# Reading side-chain replacements in a nanobody against a BlaI/MecI/CopY regulator

The target is a bacterial transcriptional regulator of the BlaI/MecI/CopY family.

Target sequence: MQKITESEMIIMDIIWSANDKVTSAYVLDHLPKEVRWKTTTVTTFLSRLTGRGILTIVEKHGRSNYYLPTMTKEEYALLVTRDAMLETGIGAIKRLISSLYKSNDISKKNISSLKEWLSEEGYKK

Starting nanobody, numbered sequentially along the chain: QLQLVESGGGLVQAGGSMRLSCAASRNTYAYTVGWHRQAPGKQRELVAKILGTSTDYADSVKGRFTISRDNTKNTVYLQMNSLKVEDTAVYYCAAKTLVGLLEYWGQGTQVTVSS

Predicted complex (target, then binder):
Amino acid sequence: MQKITESEMIIMDIIWSANDKVTSAYVLDHLPKEVRWKTTTVTTFLSRLTGRGILTIVEKHGRSNYYLPTMTKEEYALLVTRDAMLETGIGAIKRLISSLYKSNDISKKNISSLKEWLSEEGYKK
Amino acid sequence: QLQLVESGGGLVQAGGSMRLSCAASRNTYAYTVGWHRQAPGKQRELVAKILGTSTDYADSVKGRFTISRDNTKNTVYLQMNSLKVEDTAVYYCAAKTLVGLLEYWGQGTQVTVSS
Repeated sequence: MQKITESEMIIMDIIWSANDKVTSAYVLDHLPKEVRWKTTTVTTFLSRLTGRGILTIVEKHGRSNYYLPTMTKEEYALLVTRDAMLETGIGAIKRLISSLYKSNDISKKNISSLKEWLSEEGYKK
Repeated sequence: QLQLVESGGGLVQAGGSMRLSCAASRNTYAYTVGWHRQAPGKQRELVAKILGTSTDYADSVKGRFTISRDNTKNTVYLQMNSLKVEDTAVYYCAAKTLVGLLEYWGQGTQVTVSS
């Protein structure tokens, strides 16, 4: 499955948080303040996500398309995780932890806590 | 994390009517929501489903059962009319997206149709 890019994820987080089908205008109104995309940028992303089967158009009214996601954020995470696990189970986990540590997304305190937890549980299976 | 809770089941005489409700913990507009049933000793079967405004029914219930949706209450209904003894089953509400990798199920509600 093709991965959602960082820029596309901004769009998808808005859509996954919506309580109904959305238009490009809705997405524009909900962009984070630091994101200053124009309408054409948003419609291009929506068109690409639709062409990849991540969104579907459920209604057209005038010039507006109404979009729904074809999957939840949880389902997307499962598909991405499945692809990683198909390589290797433990290998993928090791790479993830290493990446988080190198990017400072996980601290030395977090690593120490994980080590302590593993020792206490004896990792019972 | 979608929670579904069925209600409205119970005992009814043949020929009677009953309305089941499936209350969701959040909006289910992007989900196909379906009613399934399982009679003792039988496989669970789809009874009716709704996605957006599109509905579909099992042949055994066409013309007698109606599925509907109230998005303001996050609730899907199954109106059951002209009930028969063979409609006796546990009725389950289920929801899944178009991809359908995850399925969410309610606990079920018993419907018993007496002759």

Nothing here is measured in an assay: all structures and effects on binding are a model's predictions.

## Design 1

What does Asn27Asp do in the binder's CDR1?

Prediction: The effect is negative, so the starting nanobody remains the parent, the best design so far. Asn27 rests against target Asn19 and hydrogen-bonds to its backbone, whereas the variant has no reliable pose. Aspartate's side chain cannot donate a hydrogen bond, which may be the difficulty.

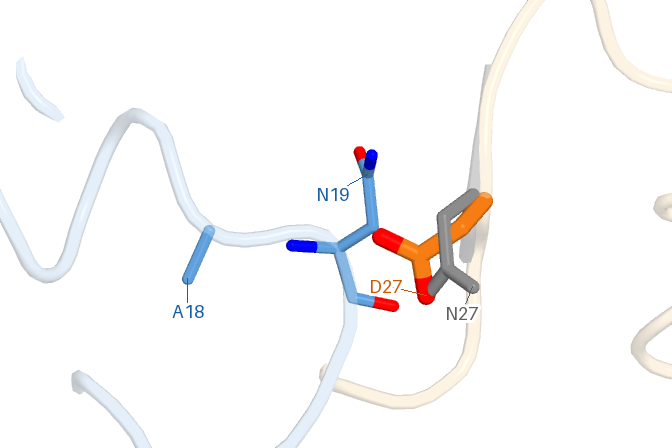
Asn27Asp is shown with the old side chain in gray, the new one in orange, and target Ala18 and Asn19 in blue. In every panel, a dashed line is a polar contact in that particular model; the description keeps to bonds found in a majority of the models.

## Design 2

How does CDR3 respond to Gly100Ala/Leu101Val/Leu102Asp?

Prediction: The combination is computed to be unfavorable. In the parent, Gly100 grazes target Glu75, while both leucines make backbone hydrogen bonds to it and lie against target Leu78. Leu101 also reaches target Leu79. The variant cannot be placed confidently, possibly because it loses nonpolar surface and brings a negative charge near Glu75.

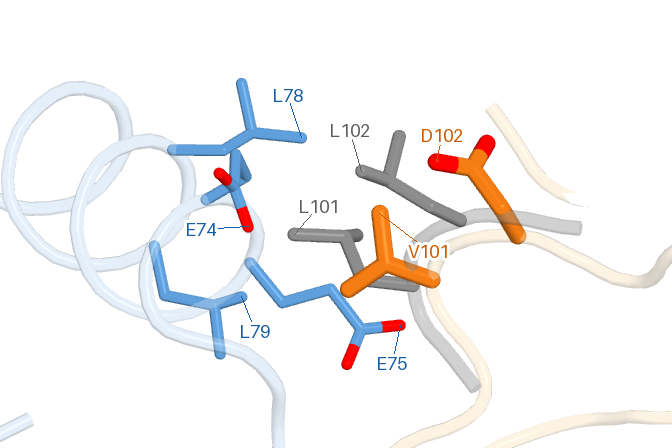
Leu101Val and Leu102Asp appear with target Glu74, Glu75, Leu78 and Leu79.

## Design 3

What follows from Ala30Tyr/Thr97Leu/Val99Leu, spanning CDR1 and CDR3?

Prediction: This design is expected to bind worse than the parent. Originally, Ala30 contacts target Leu68, Thr97 hydrogen-bonds to target Glu75 and the Thr70 backbone, and Val99 sits against target Thr70 and Met71. No dependable pose emerges afterward. Losing the threonine hydroxyl or crowding the interface could each contribute.

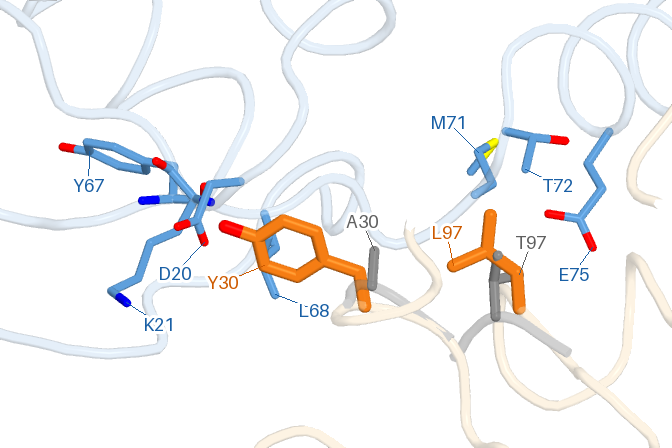
Ala30Tyr and Thr97Leu are drawn with target residues including Leu68, Met71 and Glu75.

## Design 4

How does Tyr31Trp/Leu98Tyr/Leu101Asp fare in the same loops?

Prediction: The effect on binding is negative. The parent's Tyr31 touches target Thr72, and Leu98 pairs backbone to backbone with target Thr70. Aspartate seems a poor substitute for Leu101 beside target Glu75, Leu78 and Leu79, but with three replacements and an uncertain pose, none can be singled out.

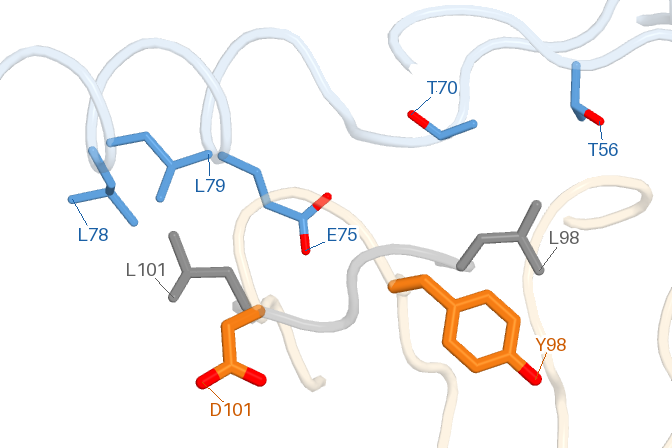
Leu98Tyr and Leu101Asp appear with target Thr56, Thr70, Glu75, Leu78 and Leu79.

## Design 5

What happens when Tyr29Trp enlarges a ring in CDR1?

Prediction: Binding is computed to be worse. Tyr29 lies against target Lys21 and Leu68, and the tryptophan variant finds no convincing placement. The larger ring may fit poorly, or the hydroxyl may be missed.

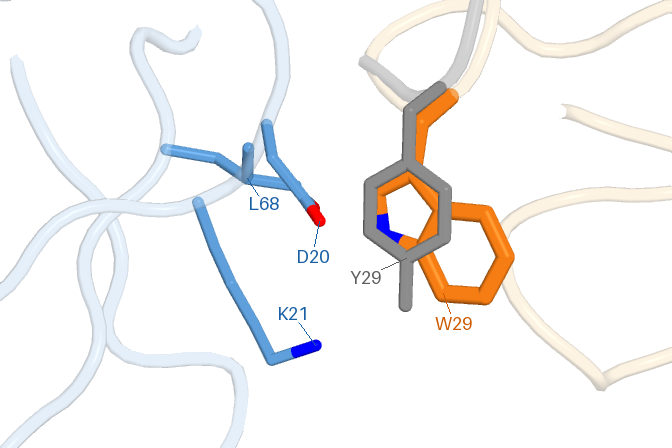
Tyr29Trp is shown with target Asp20, Lys21 and Leu68.

## Design 6

What about a positive charge there, with Tyr29Arg?

Prediction: The replacement is unfavorable, and the parent stays. The ring that meets target Lys21 and Leu68 is gone, and the pose is unresolved. Together with the tryptophan result, this suggests a preference for tyrosine's particular shape and chemistry.

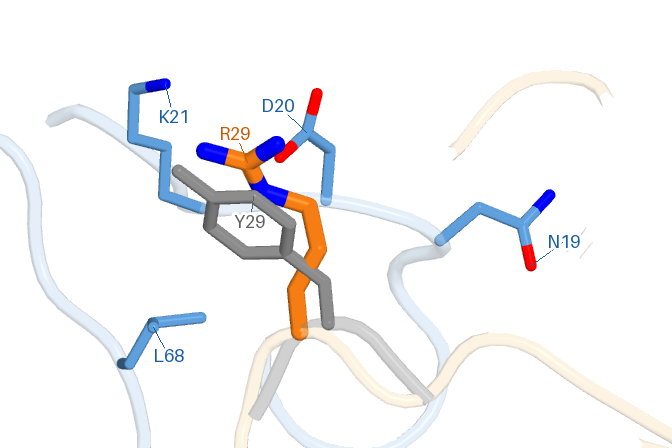
Tyr29Arg is shown with target Asn19, Asp20, Lys21 and Leu68.

## Design 7

How does Tyr29Phe/Leu98Pro compare with the parent?

Prediction: The pair is modelled to bind worse. Phenylalanine keeps the CDR1 ring without its hydroxyl. Proline lacks a backbone NH and constrains CDR3, so it could disturb the pairing with target Thr70. Without a trustworthy pose, either explanation remains open.

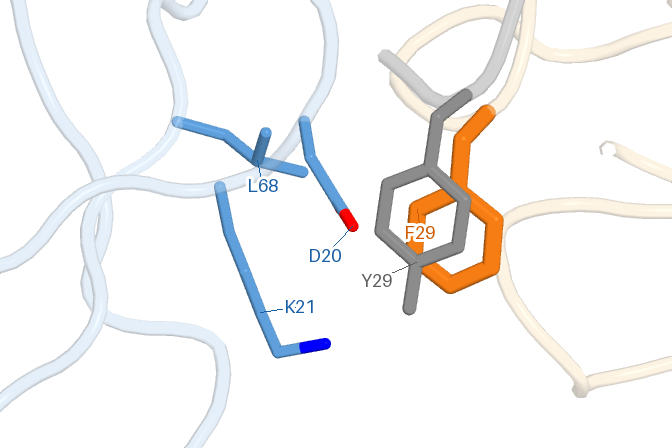
Tyr29Phe appears with target Asp20, Lys21 and Leu68.

## Design 8

What does Leu102Phe do in CDR3?

Prediction: The effect is positive, and this design becomes the parent. Phenylalanine retains leucine's packing against target Glu75 and Leu78 and also reaches target Ile106 and Asn110. The broader surface plausibly outweighs the loss of this position's backbone hydrogen bond to Glu75. Elsewhere, binder Asn27 gains a hydrogen bond to target Asn19, and binder Tyr31 loses its packing against target Thr72.

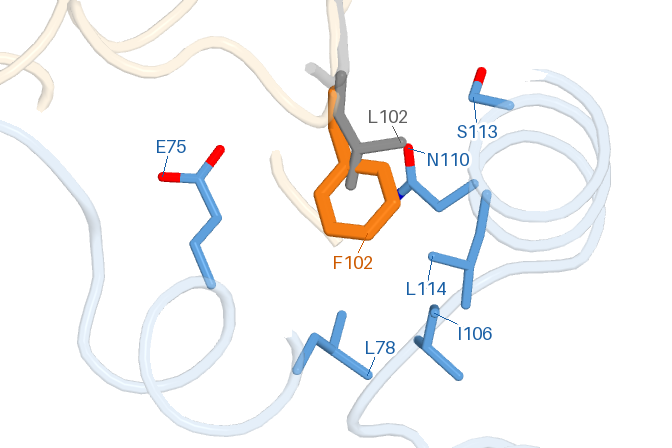
Leu102Phe is drawn with target residues including Glu75, Leu78, Ile106 and Asn110.

## Design 9

What is the result of Ala30Ser/Phe102Leu?

Prediction: It is computed to be unfavorable, so Phe102 is retained. Ala30, now against target Pro69, becomes polar, and the ring reaching target Ile106 and Asn110 is removed. The resulting pose is uncertain. Design 8 suggests that the reversal matters, but serine may contribute too.

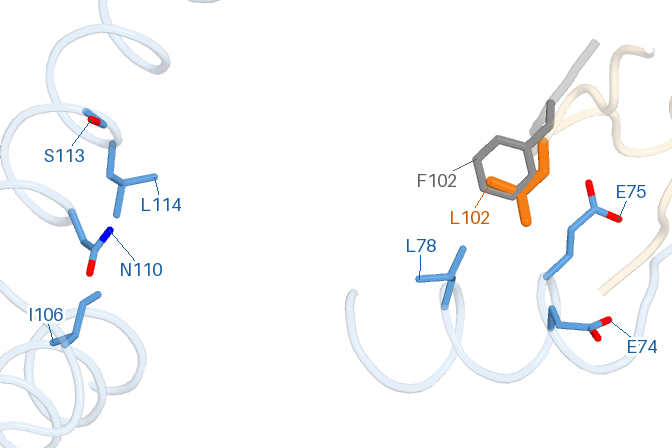
Phe102Leu appears with target residues including Glu75, Leu78, Ile106 and Asn110.

## Design 10

How does CDR2 respond to Leu51Glu?

Prediction: The variant binds worse in the model. Leu51 only brushes target Leu68, and the glutamate variant has no well-defined placement. A charge beside a nonpolar residue may be costly, though so faint a contact explains little.

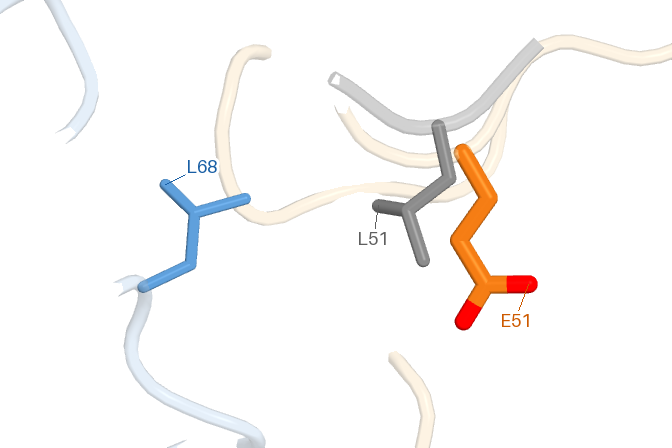
Leu51Glu is shown with target Leu68.

## Design 11

What comes of Arg26Pro/Thr32Leu/Val99Ala?

Prediction: The combination is favorable, and all three replacements pass into the new parent. In CDR3, Ala99 keeps the backbone hydrogen bond with target Thr70 and the contact with Met71, while giving up valine's packing against Thr70. In CDR1, Arg26 only skims target Glu74, and neither Pro26 nor either residue at position 32 holds a lasting contact.

Elsewhere, binder Leu51 gains contact with target Val58 and binder Thr53 hydrogen-bonds to target Glu59, while binder Asn27 lets go of target Asn19. The benefit may come from reshaped loops, but it cannot be assigned to one replacement.

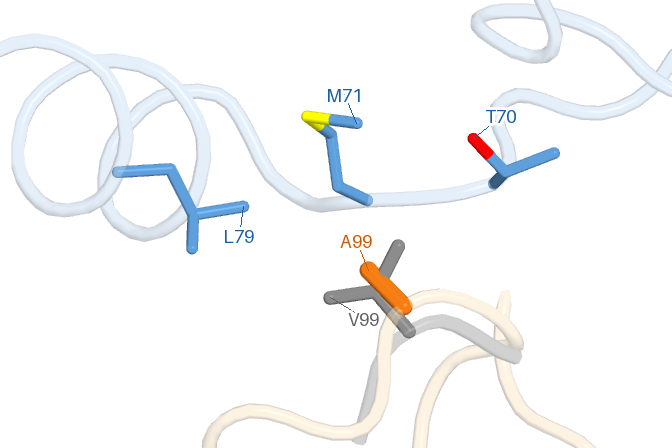
Val99Ala is drawn with target Thr70, Met71 and Leu79.

## Design 12

What does Ser54Asp do in CDR2?

Prediction: The effect is about neutral, and the parent is kept. Serine makes only glancing contact with target Val58, and aspartate has no consistent partner. In this pose the position appears peripheral.

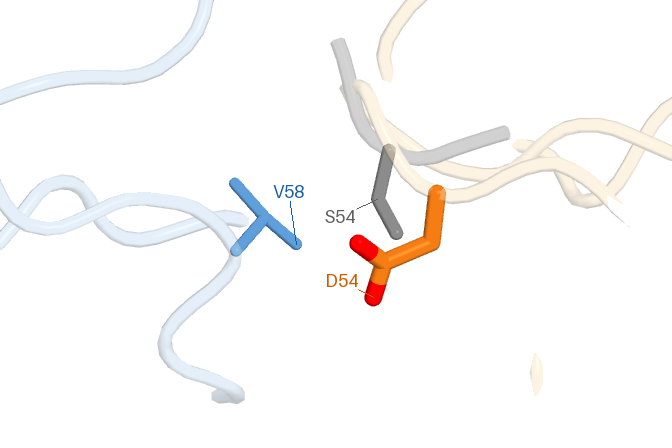
Ser54Asp is shown with target Val58.

## Design 13

How does Tyr29Phe/Ala30Lys/Thr53Tyr fare across CDR1 and CDR2?

Prediction: This design is expected to bind worse. In the current parent, Tyr29 hydrogen-bonds to the target backbone at Ile15, Trp16 and Ala18. Phenylalanine still lies against target Asn19, Asp20 and Leu68, but has no hydroxyl for those bonds. Tyr53 trades threonine's hydrogen bond to target Glu59 for a faint touch on Lys21, and binder Leu51 leaves target Leu68.

Lys30 keeps the contact with target Pro69 and adds a hydrogen bond to the Trp16 backbone, apparently too little to compensate.

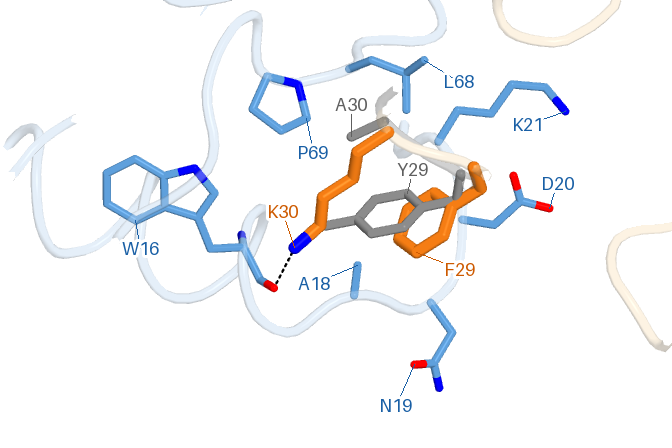
Tyr29Phe and Ala30Lys appear with target residues including Trp16, Ala18, Leu68 and Pro69.

## Design 14

What happens with Tyr31His/Thr53Gly in the same loops?

Prediction: The computed effect is positive, making this the new parent. Tyr31's marginal contact with target Thr72 and Thr53's hydrogen bond to target Glu59 disappear, and neither new residue engages the target steadily.

The pose shifts, however. Binder Asn27 meets target Asn19 and hydrogen-bonds to the Ala18 backbone, and binder Thr28 settles against target Met71. Binder Tyr29 leaves target Asn19 and Asp20, and binder Ala30 leaves target Pro69. Smaller side chains and glycine's flexibility may permit this reseating, though the two replacements are not tested separately.

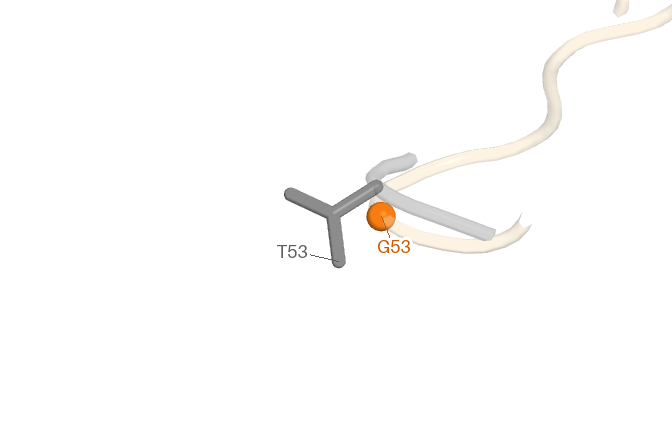
Thr53Gly is shown with no target residue near enough to draw.

## Design 15

What does Ser54Asp do in this parent?

Prediction: Here it is unfavorable, so serine stays. Neither residue has a stable target contact, yet binder Asn27 loses its packing against target Asn19, and binder framework residue Asn71 loses target Val58. Local contacts do not explain the difference from Design 12, which suggests an indirect effect that depends on the parent.

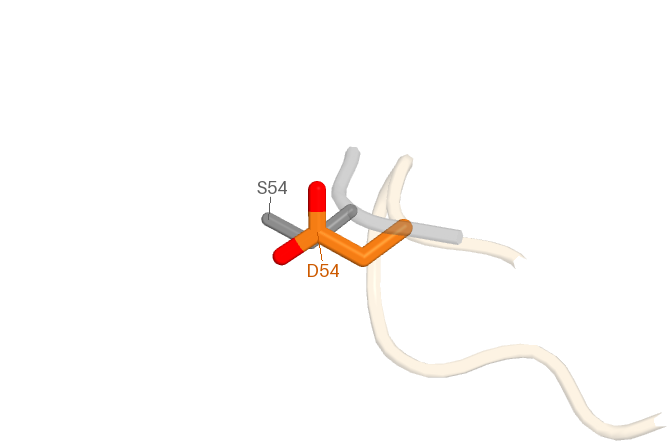
Ser54Asp appears with no target residue in drawing range.

## Design 16

How does Thr28Val/Ser54Asp compare with the parent?

Prediction: The pair is computed to bind far worse. Valine resembles threonine in size but lacks its hydroxyl, and this CDR1 position loses target Met71. Asp54 merely grazes target Val58. As the pose shifts, binder Asn27 loses target Ala18 and Asn19. Binder Tyr29 leaves target Thr56 for Asn19 and hydrogen bonds to the Ile15 and Trp16 backbone.

Because Ser54Asp alone costs less in the same parent, Thr28Val probably accounts for the extra loss, at least alongside Asp54.

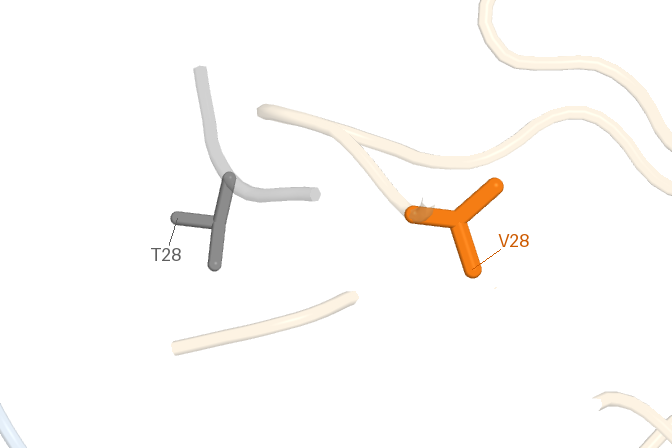
Thr28Val is shown with no target residue close enough to include.

## The resulting nanobody

Design 14 is the best overall, carrying Arg26Pro/Tyr31His/Thr32Leu/Thr53Gly/Val99Ala/Leu102Phe. It is predicted to bind far better than the starting nanobody, with moderate confidence in the modelled interface.

Final sequence: QLQLVESGGGLVQAGGSMRLSCAASPNTYAHLVGWHRQAPGKQRELVAKILGGSTDYADSVKGRFTISRDNTKNTVYLQMNSLKVEDTAVYYCAAKTLAGLFEYWGQGTQVTVSS

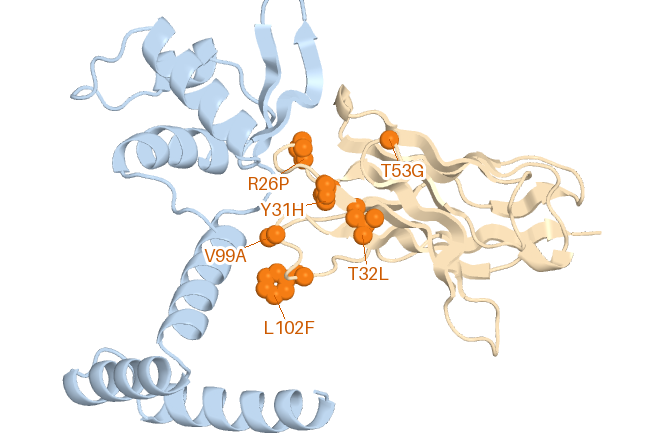
The final complex shows the target in pale blue and the binder in pale orange, with side chains that differ from the start as orange spheres.

## What this target wants from a binder

The predictions favor a largely nonpolar CDR3 with polar partners for target Glu75. Binder Leu101 and Phe102 cover the target helix at Glu75 and Leu78, while binder Thr97 and Tyr104 hydrogen-bond to Glu75. Binder Leu98 pairs with the target Thr70 backbone, and a small Ala99 suffices against target Met71 and Leu79. Phenylalanine at 102 is the only gain traced to a single replacement.

In CDR1, they favor Asn27 against target Ala18 and Asn19, Thr28 against target Met71, and Tyr29 against target Thr56, Val58 and Leu68, with a backbone hydrogen bond to Pro69. The binder's framework contributes Asn71 and Thr72, which reach target Val58, Glu59 and Lys21. Binder His31 and Gly53 are favored as a pair, apparently indirectly.

The predictions argue against acidic replacements at binder positions 27, 51 and, in the final pose, 54, and against tryptophan or arginine at 29. Valine at 28, phenylalanine at 29, proline at 98, aspartate at 101 or 102, and bulkier residues at 30, 97 and 99 also warrant caution, although they appear only in combinations.